Side-chain preferences of a minibinder against an ArsR-type helix-turn-helix protein

The target is a bacterial protein with an ArsR-type helix-turn-helix domain, a fold common among DNA-binding transcriptional regulators. Its binding site spans a helical surface and the adjoining strands and loops.

Target sequence: MPEANHDLCDTFCPSGGAEGLREKVVEVAGLSEIFKVLGDETRTKILYLLSFRELCVCDIATILDMSLPAISHHLRLLKALRLVKYRRDGKMVYYSLDDEHIVHLIREAQEHFAEYR

Starting sequence of the 75-residue minibinder: SIFMRIVNKLVRVGGGKPKQEVREIVEDMYIAALKFNSDEIIRKVFTEHVHYYFEGVSDEDLDELVDMFIELINQ

Modelled complex:
């Protein structure tokens, strides 16, 4: 058999515009890490709680009925991706969502989910 | 510093985690325990975190670490 050495989709469709999108892909490099984090039930709950107000580790652990180390672990992962931040006020440490973009993301996701009823 | 003495000991006795990871874990312990005034509660918070993150920490090493951690929180 002659060797077929062409991809089946080696040119763009004649309608145009698709070639200009190639460079757009770079704009979302690494964004998937945020969605991987959101694939965890506990981390989703933490982010949703923090969308209402800042909370300390004890508050989150109490609300979710989980151990302090388990919550601390999840908060460290969220902080590494800049989804949450904390501030210290004397002996109290309060976590919050990192910025308004994260707040909007969580709220929009929850609103979409609620419409499944 | 007391903080770094805790980190260095956990690197030696705690099952081989990298030092940077151990430092982050000890920071988590500190944040979780900071608000408490009872040595008994601080001991429990620290012990729960050590059991969560580390394996093979002997009772003797744990007691020494707890004493250092209580000192860190109370300074």

On the target, the helical part of the site runs from C58, L68 and P69 through S72 and H73 to the basic R76 and K79. The strands present Y86, R88, M92 and V93, with K91 in the loop between them. The binder meets these surfaces mainly through its second and third helices. All structures and effects on binding described here are inferred by computation, not observed in experiments. Each mutant is made from, and compared with, the best design so far, called the parent.

The first mutant, Y30H/Y52N, replaces two binder tyrosines: Y30 hydrogen-bonds to target R88, and Y52 lies against target P69, A70 and H73. The result is a large predicted loss, with no reliable model of the complex. Asparagine probably cannot cover the surface that the ring did, although either edit could be responsible.

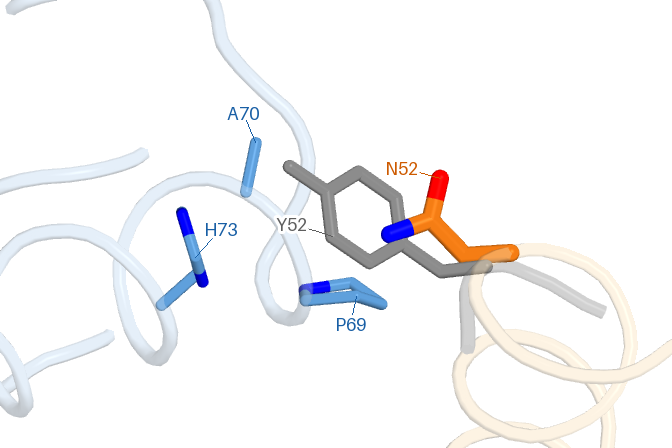
Binder edit Y52N beside target P69, A70 and H73, with the old side chain in gray, the new one in orange and target residues in blue. The close-ups each come from a single predicted structure, whose polar contacts are dashed; the text follows the consensus of the predictions, so the two can differ.

In L34A/F36V, the edits fall on a helix 2 leucine that rests on target R88 and K91 and a loop phenylalanine that grazes target C58. The pair is predicted to impair binding severely, and the binder cannot be placed with confidence. Both side chains shrink, which plausibly leaves too little nonpolar contact here.

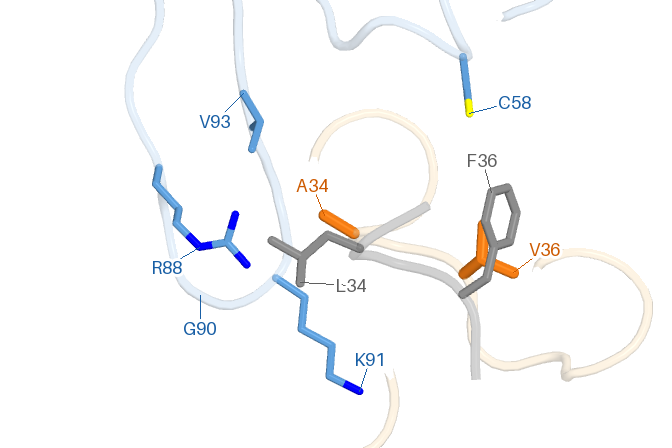
L34A/F36V with target C58, R88 and K91.

I31V/L34I alters the same leucine together with binder I31, which sits against target Y86 and V93. This mutant is a poorer predicted binder, and its bound position is uncertain. Since both residues remain aliphatic, their length and branching may matter as well as their hydrophobicity.

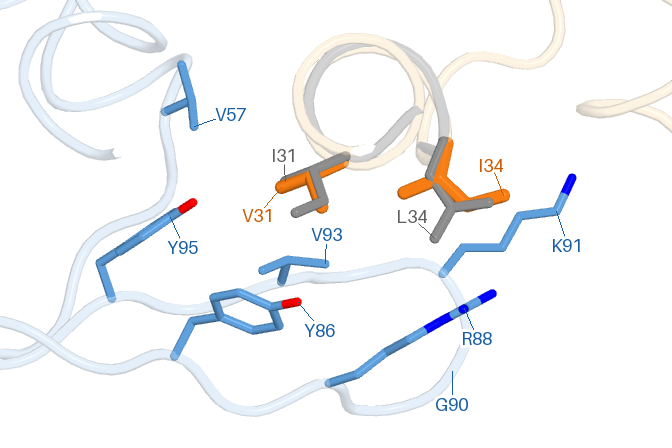
I31V/L34I facing target Y86, R88, K91 and V93.

Binder D28 forms a salt bridge with target R76, while A32 only brushes target S72. Changing them in D28T/A32F brings a large predicted loss and no dependable complex. The missing charge, crowding by the new ring, or both could account for it.

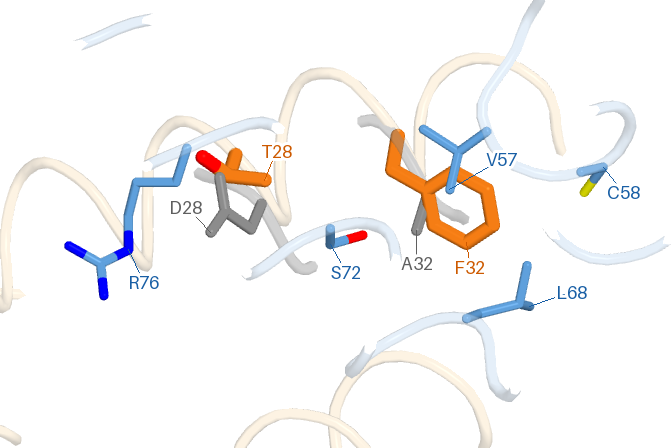
D28T/A32F near target L68, S72 and R76.

E48D shortens a helix 3 glutamate that leans on target P69. It is predicted to improve binding and is carried forward. D48 keeps the contact with P69, and neighbouring binder H49 now packs against target S72, so the shorter side chain may let the helix settle more closely.

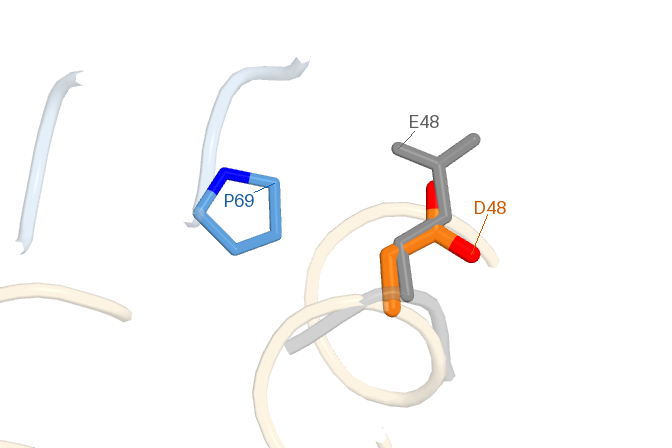
E48D next to target P69.

Y30E/Y53W replaces the tyrosine bonded to target R88 and another that touches target H73 and hydrogen-bonds to its backbone. The mutant is a better predicted binder and becomes the parent. E30 has no lasting target contact, whereas W53 spans H73 and R76, and binder Y52 gains a hydrogen bond to H73. Binder D28 loses its packing against R76 and a salt bridge to target K79, and binder H49 its packing against S72. The broader indole may outweigh these costs, but its effect is not isolated.

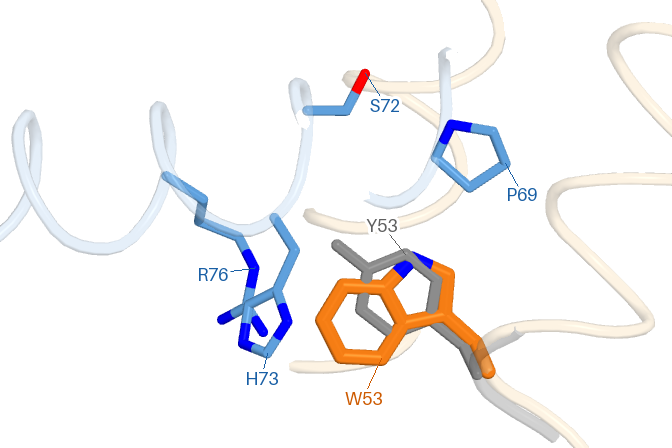
Y53W alongside target H73 and R76.

E21D shortens a helix 2 glutamate that makes no persistent contact with the target. The predicted loss is large, and no bound arrangement is well supported. The contacts do not explain this result.

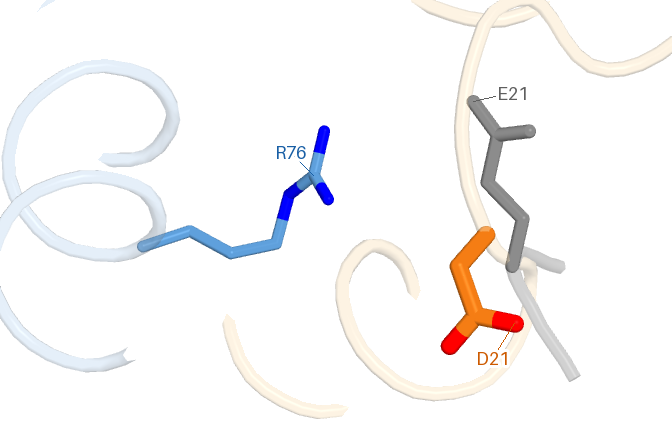
E21D overlaid on the parent's pose, with target R76.

The mutant L34E/D48A changes the residues lying on target R88 and K91 and on target P69, respectively. It is a far poorer predicted binder, with no trustworthy placement. Despite the basic neighbours, glutamate may be a poor substitute for leucine against their aliphatic stems, and alanine may also give up the proline contact.

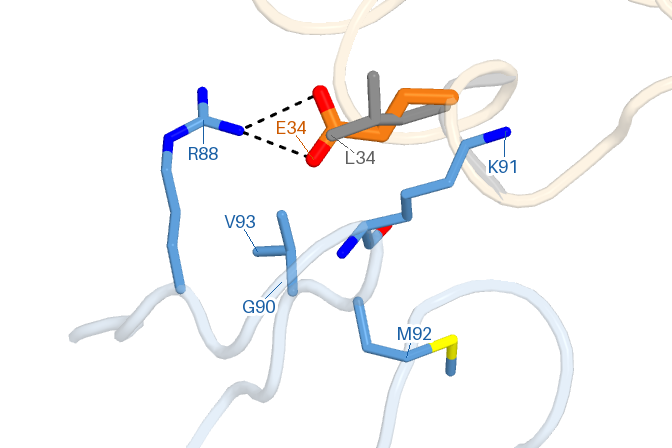
L34E among target R88, K91 and V93.

In E27L/D28Q, one edited residue hydrogen-bonds to target Y86, and the other touches target S72 and pairs with R76. Binding is predicted to be greatly impaired, and the model of the complex is unreliable. Leucine cannot make the hydrogen bond, nor glutamine the salt bridge, so either change may contribute.

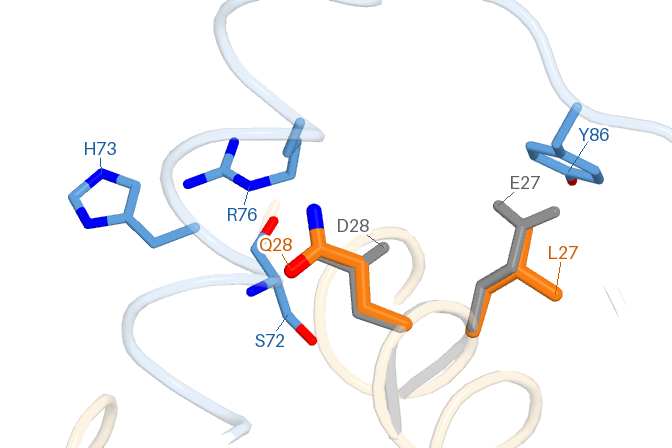
E27L/D28Q superimposed on the parent's pose, with target S72, R76 and Y86.

I31Y/F36W enlarges the isoleucine on target Y86 and V93 and the phenylalanine that now rests on target C58. A large predicted loss follows, without a convincing bound structure. One or both positions may lack room for the added bulk.

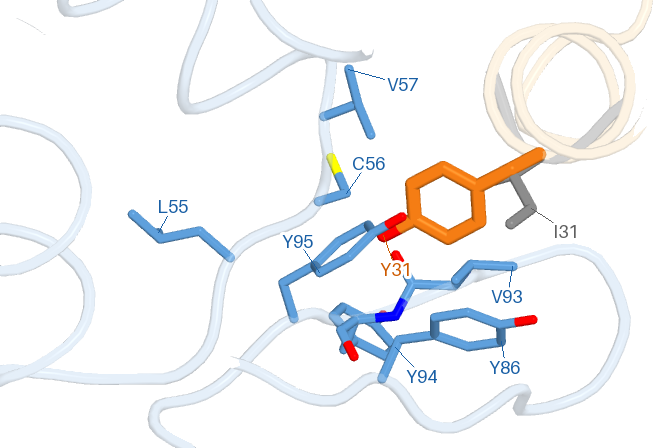
I31Y placed on the parent's pose, near target V57, Y86 and V93.

L34P/W53Y exchanges the leucine on target R88 and K91 for proline, and returns the tryptophan on target H73 and R76 to tyrosine. This is predicted to impair binding sharply, leaving the binder's position unresolved. Proline is the likelier cause, since it disrupts helical backbone hydrogen bonding and earlier parents accommodate Y53.

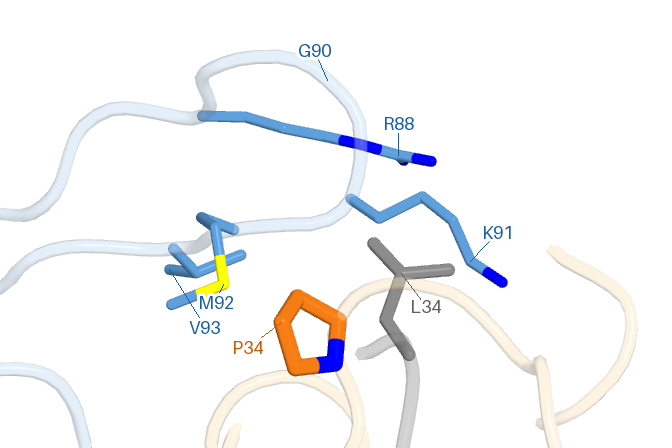
L34P laid over the parent's pose, beside target R88 and K91.

E21Q/L34Y pairs an amide at a position without stable target contact with a ring in place of that same leucine. The mutant is a much poorer predicted binder. Q21 remains unengaged, and Y34 touches target K91 but not R88. Around target R76, binder E24 trades its salt bridge for packing and a backbone hydrogen bond, E27 gains a salt bridge and W53 loses contact. Binder H49 also loses its hydrogen bond to S72, suggesting a shift across the interface.

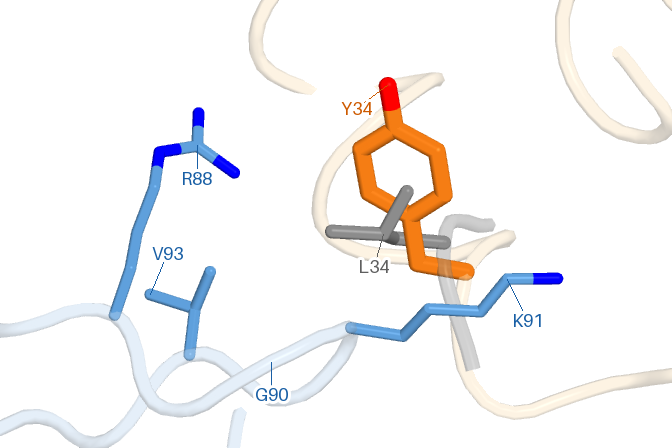
L34Y with target R88, K91 and V93.

L34Q changes only the leucine that meets target R88 and K91, and gives a predicted loss. Q34 lies against K91 and hydrogen-bonds to its backbone, but leaves R88. The new polar bond apparently does not repay the lost nonpolar packing.

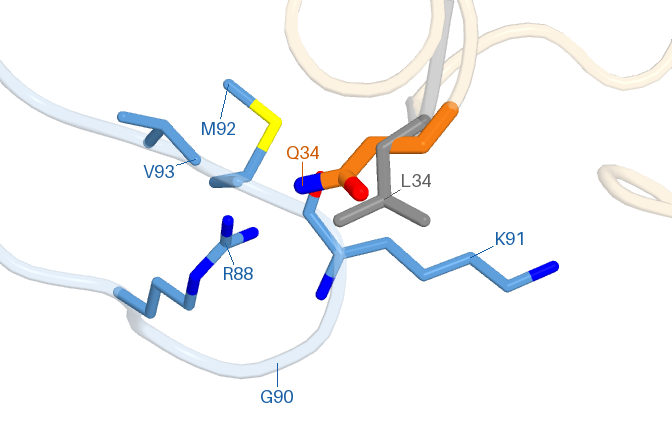
L34Q near target R88, G90 and K91.

E24D/W53E shortens a glutamate paired with target R76 and puts an acid in place of the indole on H73 and R76. The outcome is a predicted gain, and both edits pass into the parent. D24 packs against R76 without a salt bridge, while E53 forms one and hydrogen-bonds to H73, a bond that binder Y52 loses. Binder I25 and D28 now also lie against R76, and D28 recovers its salt bridge to K79. Together, the edits seem to arrange the acids better around this basic patch.

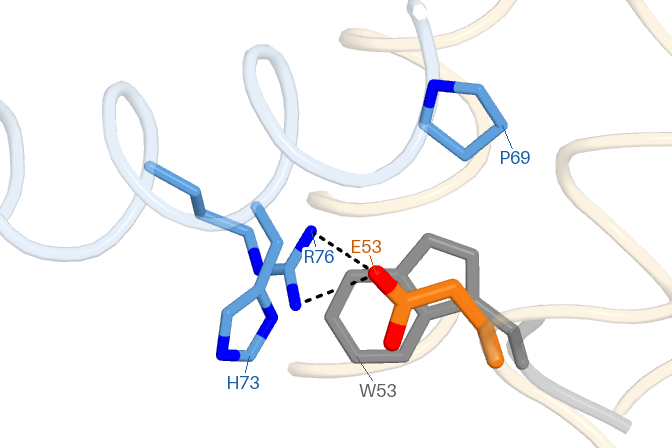
W53E facing target H73 and R76.

I25E/I31F replaces two isoleucines, one on target R76 and the other on target Y86 and V93. It is predicted to impair binding. E25 adds a salt bridge to R76 and F31 keeps both partners, but binder E27 loses its hydrogen bond to Y86. The ring may disturb the fit beside Y86, though the added acid could also be unfavourable.

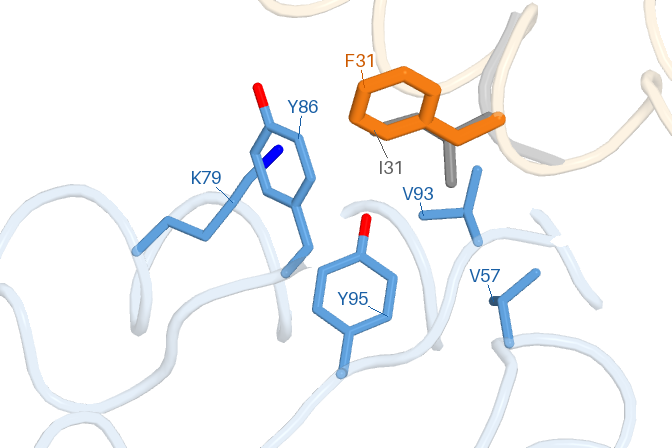
I31F against target Y86 and V93.

L34I/H49Y alters the leucine on target R88 and K91 and a histidine that touches target L68 and P69 and hydrogen-bonds to S72. Predicted binding is essentially unchanged, so the parent is retained. Y49 keeps those interactions, adding packing against S72 and a hydrogen bond to the L68 backbone, and binder D28 also meets S72. However, I34 loses R88, and binder D24, I25 and D28 no longer pack against R76. These gains and losses may cancel.

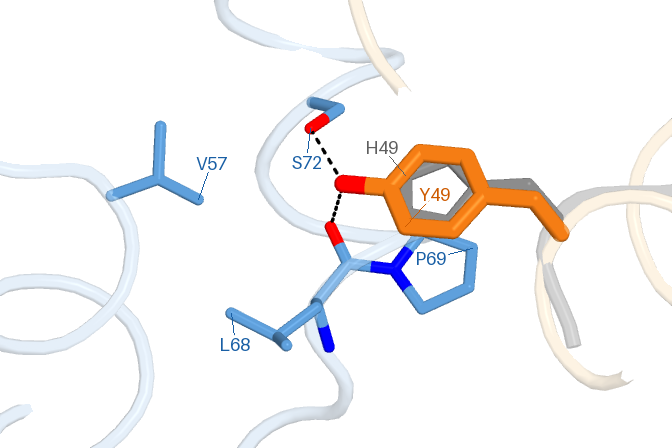
H49Y beside target L68, P69 and S72.

K35D reverses the charge of a loop lysine that lies across target C58 and M92 and shares a backbone hydrogen bond with K91. The predicted loss is large. D35 retains only M92, and although binder F36 gains target L68, L34 loses R88 and D24 loses R76. The short acid probably cannot replace lysine's long stem in seating the loop.

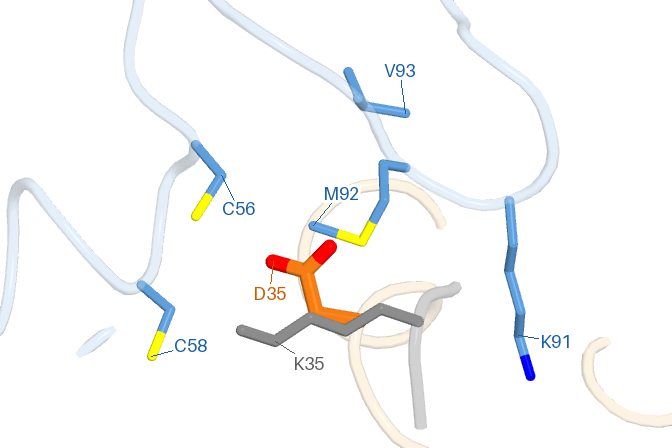
K35D with target C58, K91 and M92.

The best design overall is the E24D/W53E mutant. It differs from the starting sequence by E24D/Y30E/E48D/Y53E and is a far better predicted binder, with a confidently modelled interface.

Final sequence: SIFMRIVNKLVRVGGGKPKQEVRDIVEDMEIAALKFNSDEIIRKVFTDHVHYEFEGVSDEDLDELVDMFIELINQ

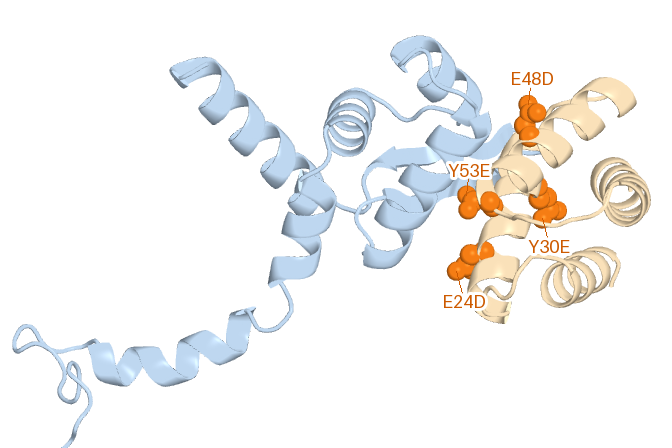
The whole final complex, with the target in pale blue, the binder in pale orange and side chains that differ from the start as orange spheres.

Against this target, the predictions favor acids around R76 and K79, with binder D28 and E53 supplying salt bridges and D24 and I25 adding packing. Along the target's strands they favor aliphatic I31 and L34, supported by E27 bonding to Y86 and by K35 and F36 against C58. Around target P69, they favor the short acid D48 and rings at binder positions 49 and 52. The clearest edits to avoid, each a predicted loss on its own, are L34Q, K35D and E21D, the last despite lying outside the interface. Paired edits argue less directly against aromatics at binder position 31, neutralizing 27 and 28, shrinking 52, and small, charged, bulky or helix-breaking residues at 34.